User: A tyrosine sits on a target helix, beside a loop rich in glutamate and proline. How does a nanobody engage this site on the RecO N-terminal domain-containing protein from Lentisphaeria?

Target: MTRIRTSCIVLRQTPFRESSLIVSALAPEGRIDFLQRGARGCGKRKFPEVGLFRELAIEYRPPDAKSTFFSVRDPEVRTVFDSIALHTEPYLAACELAGFLHANTHPMVESAQTYRAFRTLLSHYTQSEEVEPWKMLVKLAFLNENGLIPEPEREEEVLLLKYLLAASQGEEEAPPLREEYRERLGQWIDRLLHHHGFRT

Starting nanobody: QVQLQESGGGLVQPGGSLRLSCAASGSDLSGGNAGWYRQAPGKQREPVAISRRTGRTIYAEPVKGRFTISRDNAQNKVYLQMNSLKPEDTAVYYCWLFNFLDVSLSWGQGTQVTVSS

Folding the sequences together gives this model.
């Protein structure tokens, strides 16, 4: 079967056996879990090449029957978001979201909206200490992709939702909401996630 | 209260031009997106052009290359320059403003544009 090319963002790395890493990454096609063998990501000095939050270009094949790992080769670092770690609050927010996405995304389950929202957040966090609205926008995009946002009754709310989702995708600037409104919206998003049983 | 007042409509021959103006009061244009919709007799209202708060513009396909939206935040006005008008452009044109700070949507009363020989 022909290998497929895609981009993915590393959510988690876990040591495995003597010289391998289990890498869990989010791609538009869904979560891709794979083993990183050999020098790349396996040696003590080669861990940073496939690091948390890095965007990779990869070629992959889905797991064979009875395997849980994707066959990935030629991982190439495309984008580095390491400078997020220079600011505590954005870094902690990105880590929290990576954990959320790892827990709630699945192999071969379409995640293109969520992927773009997370990438947009990481890009913003390299340039600003402001955690919101980007943290709540990733969650909103996740809910929208899963069809879990109730239809708003008011036309203004329909438009606001449209603009928020566009911002989550990097297609528009973030709406300049008053802080109290943004806080209530974030609480509402969190209640929707909890109601539907997602790990937060 | 937010009020939007359109002007500049009228009767024009095919191929002609008109410039619509929309004056806003009670809300600051710089805090929001603004644009134009139109509604022809017996049809659903449809989008025409959007001026985003950021300065970017979006046009519906039927009007691309012929219409130009612009804004003047200092005068609190939005404009629609309509060139190469066609009979299909005949409609009531409505100005709108969506203010992000208070999450409000306002509409004007509309101005008639008629393109006829």
């Amino acid at each position: 079967m022909t290998r497929i090319r895609t981009s993915c963002i590393v959510l988690r790395q876990t040591p495995f056996r003597e010289s391998s890493l289990i890498v869990s990454a989010l791609a538009p096609e869904g979560r891709i879990d794979f083993l990183q063998r050999g020098a790349r990501g396996c040696g003590k000095r080669k861990f940073p090449e496939v690091g948390l939050f890095r965007e990779l270009a990869i070629e992959y094949r889905p797991p064979d029957a009875k395997s849980t790992f994707f066959s990935v080769r030629d991982p190439e670092v495309r984008t580095v978001f390491d400078s997020i770690a220079l600011h505590t609050e954005p870094y902690l927010a990105a880590c929290e979201l990576a954990g959320f996405l790892h827990a709630n995304t699945h192999p071969m389950v379409e995640s293109a909206q969520t992927y773009r929202a997370f990438r947009t957040l990481l890009s913003h966090y390299t340039q600003s200490e402001e955690v919101e609205p980007w943290k709540m926008l990733v969650k909103l995009a996740f809910l929208n992709e899963n069809g879990l946002i109730p239809e708003p009754e008011r036309e203004e709310e329909v438009l606001l939702l449209k603009y928020l989702l566009a911002a989550s995708q990097g297609e528009e600037e973030a709406p300049p909401l008053r802080e109290e409104y943004r806080e209530r919206l974030g609480q509402w998003i969190d209640r929707l996630l909890h109601h539907h049983g997602f790990r937060t | 209260q937010v009020q939007l007042q359109e002007s500049g409509g009228g009767l024009v021959q095919p191929g002609g031009s008109l410039r619509l103006s929309c004056a806003a009061s009670g809300s600051d244009l710089s805090g929001g997106n603004a644009g134009w919709y139109r509604q022809a007799p017996g049809k659903q209202r449809e989008p025409v052009a959007i001026s985003r708060r950021t300065g970017r513009t979006i046009y519906a396909e039927p009007v691309k290359g012929r219409f130009t939206i612009s804004r003047d935040n200092a005068q609190n006005k939005v404009y629609l320059q309509m060139n190469s008008l066609k009979p299909e452009d005949t409609a009531v044109y409505y100005c709108w403003l969506f203010n992000f700070l208070d999450v409000s949507l306002s509409w004007g009363q509309g101005t008639q544009v008629t393109v006829s020989s």

Model: The structures here are models, so every effect on binding is a prediction. Numbering runs sequentially along each chain, without an antibody scheme, and mutations are always in the nanobody.

That tyrosine is the target's Tyr163. The binder's CDR3 covers it and the neighboring helical surface, while CDR2 meets the target's Glu172 and Glu173.

User: What do N33V and S104R do?

Model: This mutant comes out ahead in the prediction and becomes the incumbent. In CDR1, Asn33 only grazes the target's Tyr163, whereas nonpolar Val33 rests against it, although the binder's Phe98 loses that contact. Position 104 stays marginal to the target's Glu156. The new packing may explain the gain, but neither mutation is isolated.

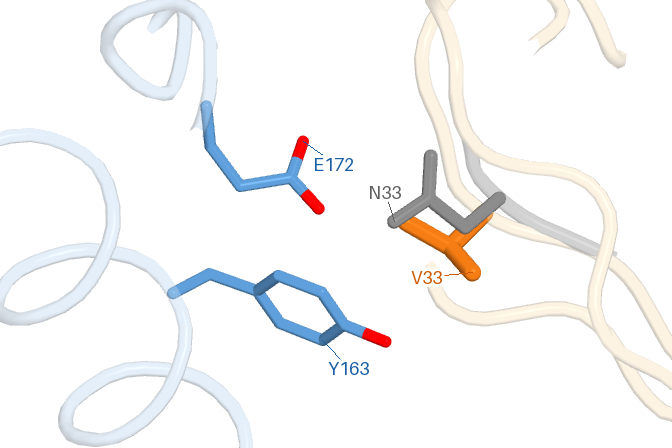
N33V near the target's Tyr163 and Glu172, with the old side chain gray, the new one orange and target residues blue. These views use one predicted model apiece and draw its polar contacts as dashes; the text follows the consensus of the predictions, so the two can differ.

User: And R52T with L105R?

Model: The modelled interaction gets much weaker, with no reliable pose. The incumbent's Arg52 forms a salt bridge with the target's Glu172, and its Leu105 lies against Glu155, Glu156 and Leu159. Either loss could matter.

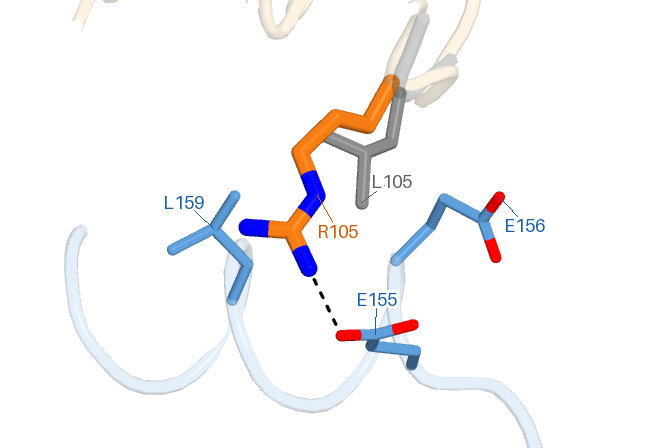
L105R beside the target's Glu155, Glu156 and Leu159.

User: How about F100V and R104T?

Model: The pair is predicted to be deleterious, and the binder's placement becomes uncertain. Its Arg104 contributes little contact, but Phe100 spans the target's Tyr163, Pro175 and Pro176. Valine is probably too short to do the same.

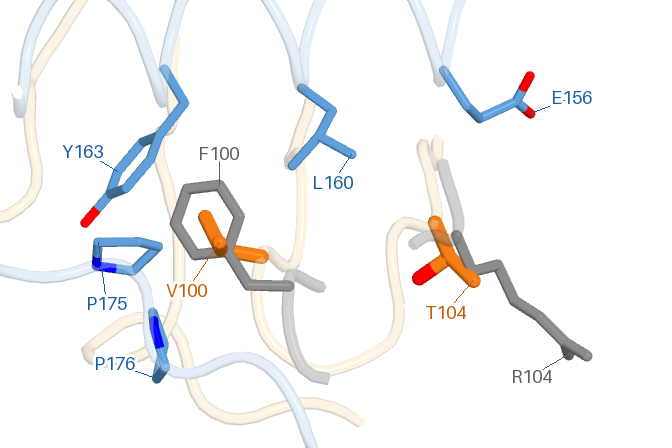
F100V and R104T with the target's Glu156, Tyr163, Pro175 and Pro176.

User: What about R53S, L101Y and L105Q?

Model: This mutant is predicted to bind more tightly and takes over as incumbent. The binder's Tyr101 lies against the target's Arg178, where leucine offered a backbone hydrogen bond. Gln105 donates a hydrogen bond to the target's Glu155, suiting that acidic edge. Together these may outweigh the salt bridge to Glu173 lost with Arg53.

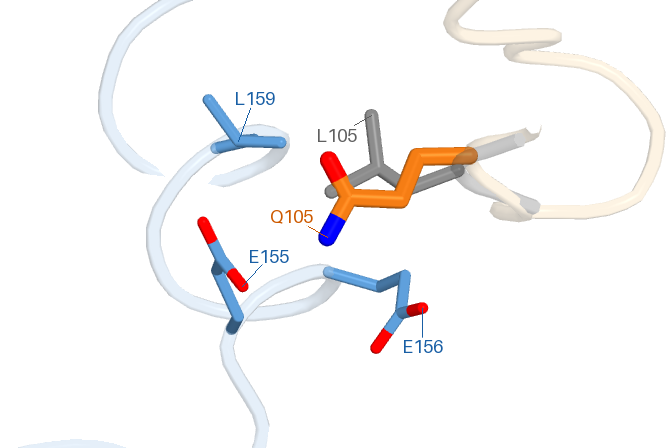
L105Q beside the target's Glu155, Glu156 and Leu159.

User: What follows from G31I, R52T, I58D and N99D?

Model: The modelled interaction gets stronger, so all four carry forward. Ile31 supplies a nonpolar surface against the target's Pro176, which glycine hardly reaches. Thr52 stays against the target's Glu172 without the salt bridge, so arginine is dispensable in this combination. Positions 58 and 99 make no lasting target contact, but the binder's Asp102 gains a salt bridge to Arg178.

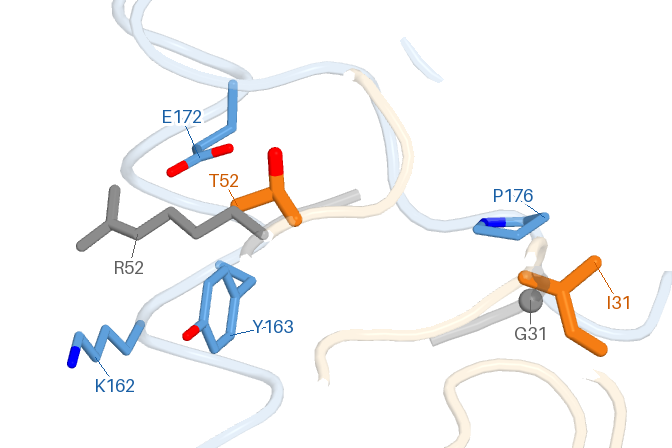
R52T and G31I with the target's Tyr163, Glu172 and Pro176.

User: And I31L plus W96H?

Model: That mutant comes out behind in the prediction. The binder's residue 31 still meets the target's Pro176, and residue 96 only brushes Leu159 before and after. The contacts leave the decline unexplained.

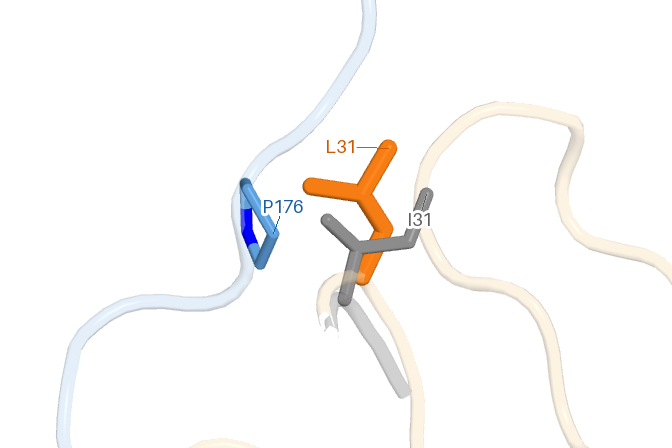
I31L next to the target's Pro176.

User: What do I31V, G32N, A34V and S53I do?

Model: Together they are predicted to be neutral, and the incumbent stays. Val31 preserves the packing on the target's Pro176, binder positions 32 and 34 have no consistent target contact, and Ile53 merely skims the acidic loop.

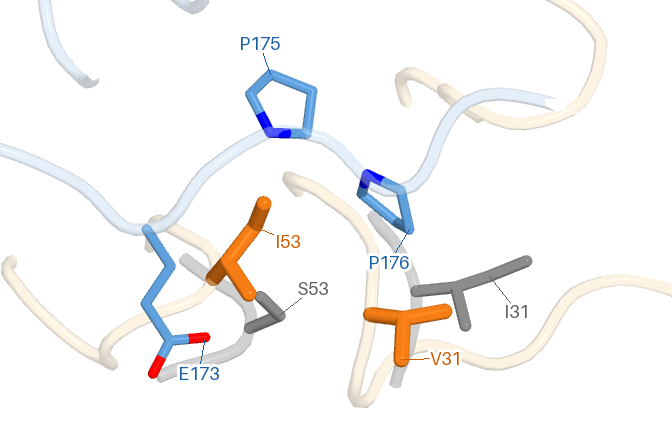
S53I and I31V with the target's Glu173, Pro175 and Pro176.

User: Suppose I31V comes with F100Y and Y101L?

Model: The prediction is essentially unchanged, so none is kept. The binder's Tyr100 covers Tyr163 and both prolines as phenylalanine does, suggesting that either ring fits. Leu101 gives up the target's Leu177 but holds Arg178, and Val31 still meets Pro176.

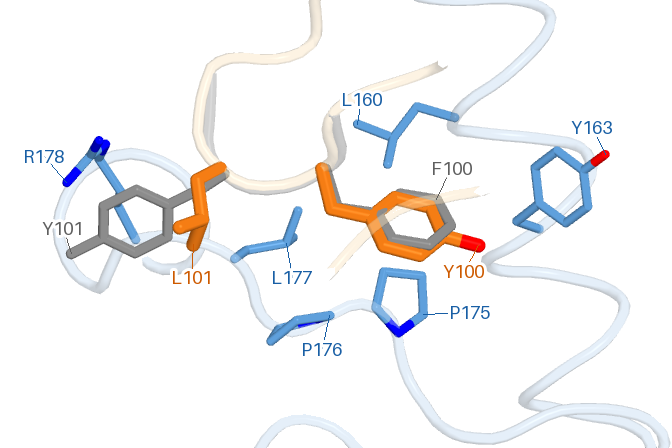
F100Y and Y101L with the target's Tyr163, Pro175, Pro176, Leu177 and Arg178.

User: And I31L with Y101R?

Model: This mutant comes out level in the prediction, leaving the incumbent in place. Arg101 brings a like charge near the target's Arg178, yet retains its packing and backbone hydrogen bond, which may explain the tolerance. Leu31 again touches Pro176, hinting that W96H causes the earlier decline.

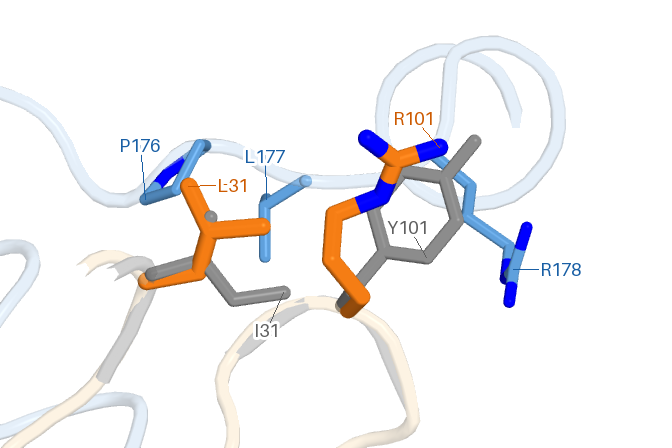
Y101R and I31L with the target's Pro176, Leu177 and Arg178.

User: What about F98W and D102S?

Model: They are predicted to be strongly deleterious, and no dependable pose emerges. The incumbent's Phe98 fits against the target's Glu156, Leu159 and Leu160, where tryptophan may be too bulky. Serine also lacks the charge that pairs Asp102 with the target's Arg178.

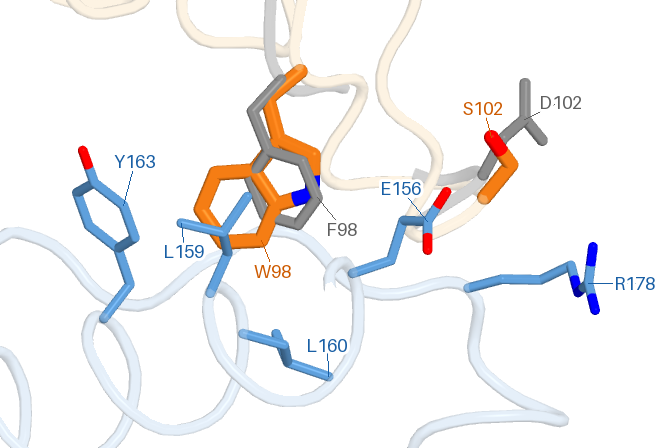
F98W and D102S with the target's Glu156, Leu159, Leu160 and Arg178.

User: How do T54Y and R56Q fare?

Model: The mutant is predicted to bind more weakly. Tyr54 keeps threonine's contact with the target's Glu173 and adds a hydrogen bond to the Ala174 backbone. However, uncharged Gln56 loses the salt bridge that Arg56 makes with the target's Glu172, plausibly the greater effect.

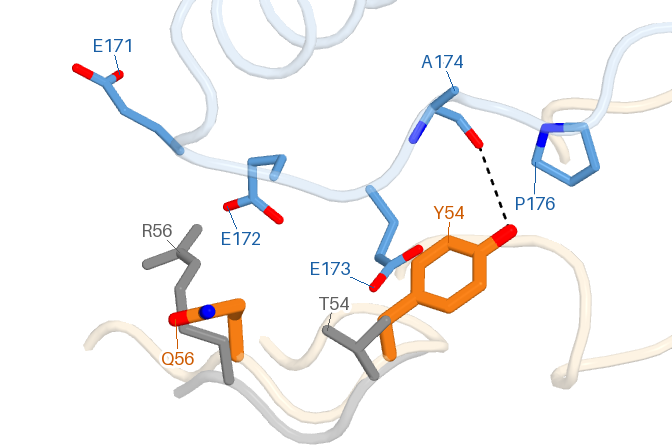
T54Y and R56Q along the target's loop from Glu171 to Ala174.

User: What of I31R, T52I, F100V and Y101P?

Model: This set falls far behind in the prediction, without a trustworthy pose. It alters the binder's contacts with Pro176 and Glu172 and removes the ring at 100. Proline at 101 also lacks a backbone NH, which could break the hydrogen bond to the target's Arg178. Their shares cannot be separated.

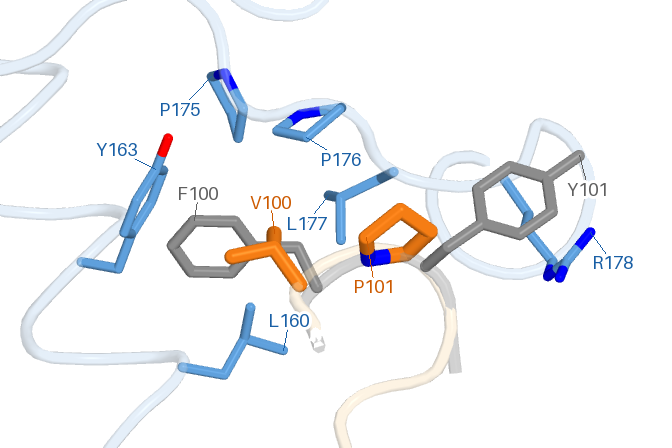
F100V and Y101P with the target's Tyr163, Pro175, Pro176 and Arg178.

User: And R56Y, F100L and D102I?

Model: Predicted binding is far weaker. The binder loses its salt bridges to Glu172 and Arg178, and Leu100 keeps the target's prolines but misses Tyr163. New backbone hydrogen bonds, including one from Ile102 to the target's Tyr181, apparently cannot compensate.

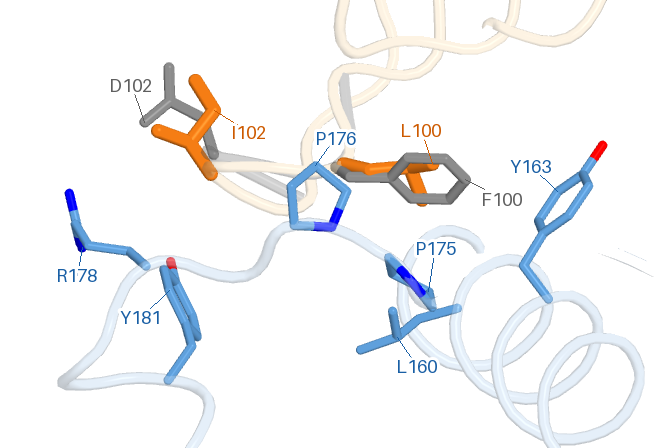
F100L and D102I with the target's Tyr163, Pro175, Pro176, Arg178 and Tyr181.

User: What happens with V33Q, F98S and F100S?

Model: The modelled interaction weakens greatly, and the binder adopts a different pose. Neither serine holds a target contact, and Gln33 leaves Tyr163 for a distant patch. Making these nonpolar side chains polar probably removes the interface's hydrophobic core.

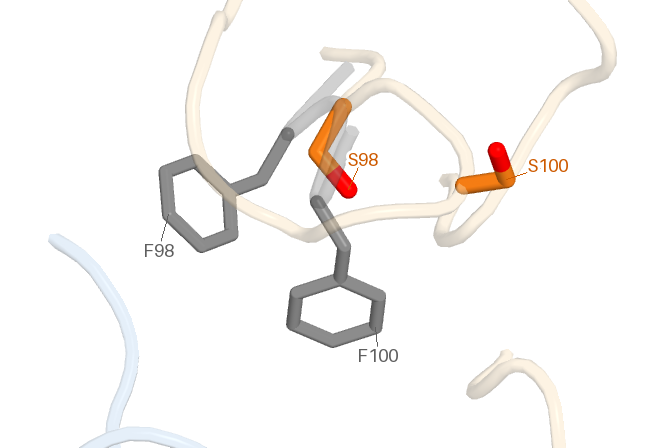
F100S and F98S, with the old binder overlaid on the mutant's pose and no target residue near enough to draw.

User: What if the mutations are F98L and F100M?

Model: The mutant comes out far behind in the prediction, with no convincing pose. Both replacements are hydrophobic, so the target's leucines, Tyr163 and prolines seem to need the shape of at least one of the binder's rings.

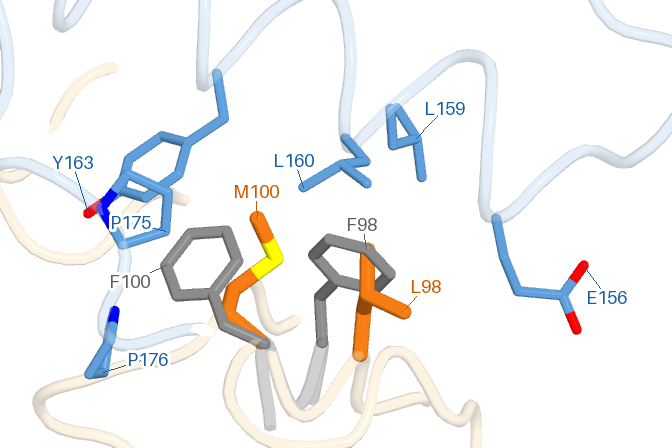
F98L and F100M with the target's Leu159, Leu160, Tyr163, Pro175 and Pro176.

User: How about D28P, G32N and T54S?

Model: These are predicted to be beneficial, giving a new incumbent. Ser54 trades threonine's packing on the target's Glu173 for a hydrogen bond to Glu172, and the binder's Phe100 also reaches Leu160. Positions 28 and 32 make no stable target contact, though they might shape CDR1, so the credit stays shared.

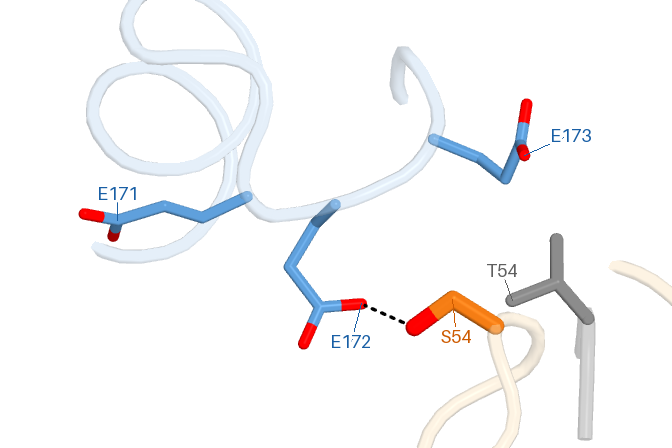
T54S beside the target's Glu171, Glu172 and Glu173.

User: And I31M with V103N?

Model: The mutant is predicted to bind much more weakly. Met31 maintains the contact with the target's Pro176. Val103 nestles among the target's Glu156, Leu160 and Tyr181, which polar asparagine scarcely touches, making V103N the likelier cause.

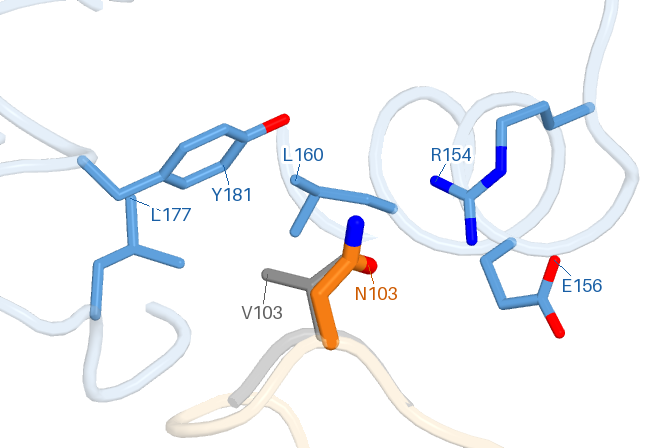
V103N among the target's Glu156, Leu160 and Tyr181.

User: Which design is best overall?

Model: The incumbent that gains D28P, G32N and T54S. It comes out far ahead of the start in the prediction, with a confidently modelled interface.

Final nanobody: QVQLQESGGGLVQPGGSLRLSCAASGSPLSINVAGWYRQAPGKQREPVAISTSSGRTDYAEPVKGRFTISRDNAQNKVYLQMNSLKPEDTAVYYCWLFDFYDVRQSWGQGTQVTVSS

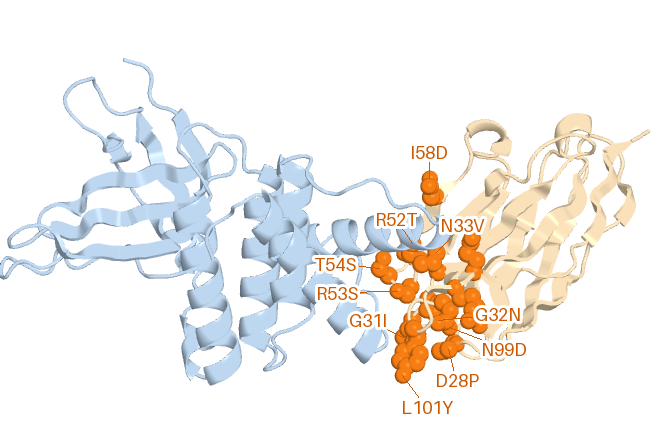
The whole final complex, with the target pale blue, the binder pale orange and side chains that differ from the start as orange spheres.

User: So what does this target want from a binder?

Model: The predictions favor a nonpolar core with polar partners around it. In CDR3, that means Phe98 against the target's Leu159 and Leu160, phenylalanine or tyrosine at 100 across Tyr163 and the prolines, and Val103 by Tyr181. In CDR1, they favor Val33 on Tyr163 and a hydrophobic residue at 31 on Pro176.

At the rim, the favored pairings are the binder's Thr52, Ser54 and Arg56 with Glu172, Asp102 with Arg178, and Gln105 with Glu155. Position 101 accepts tyrosine, leucine or arginine.

Since the mutations come in groups, individual preferences remain inferences. The predictions argue against losing the rings at 98 and 100, enlarging Phe98, making Val103 polar, putting proline at 101, or removing the charges at 56 and 102.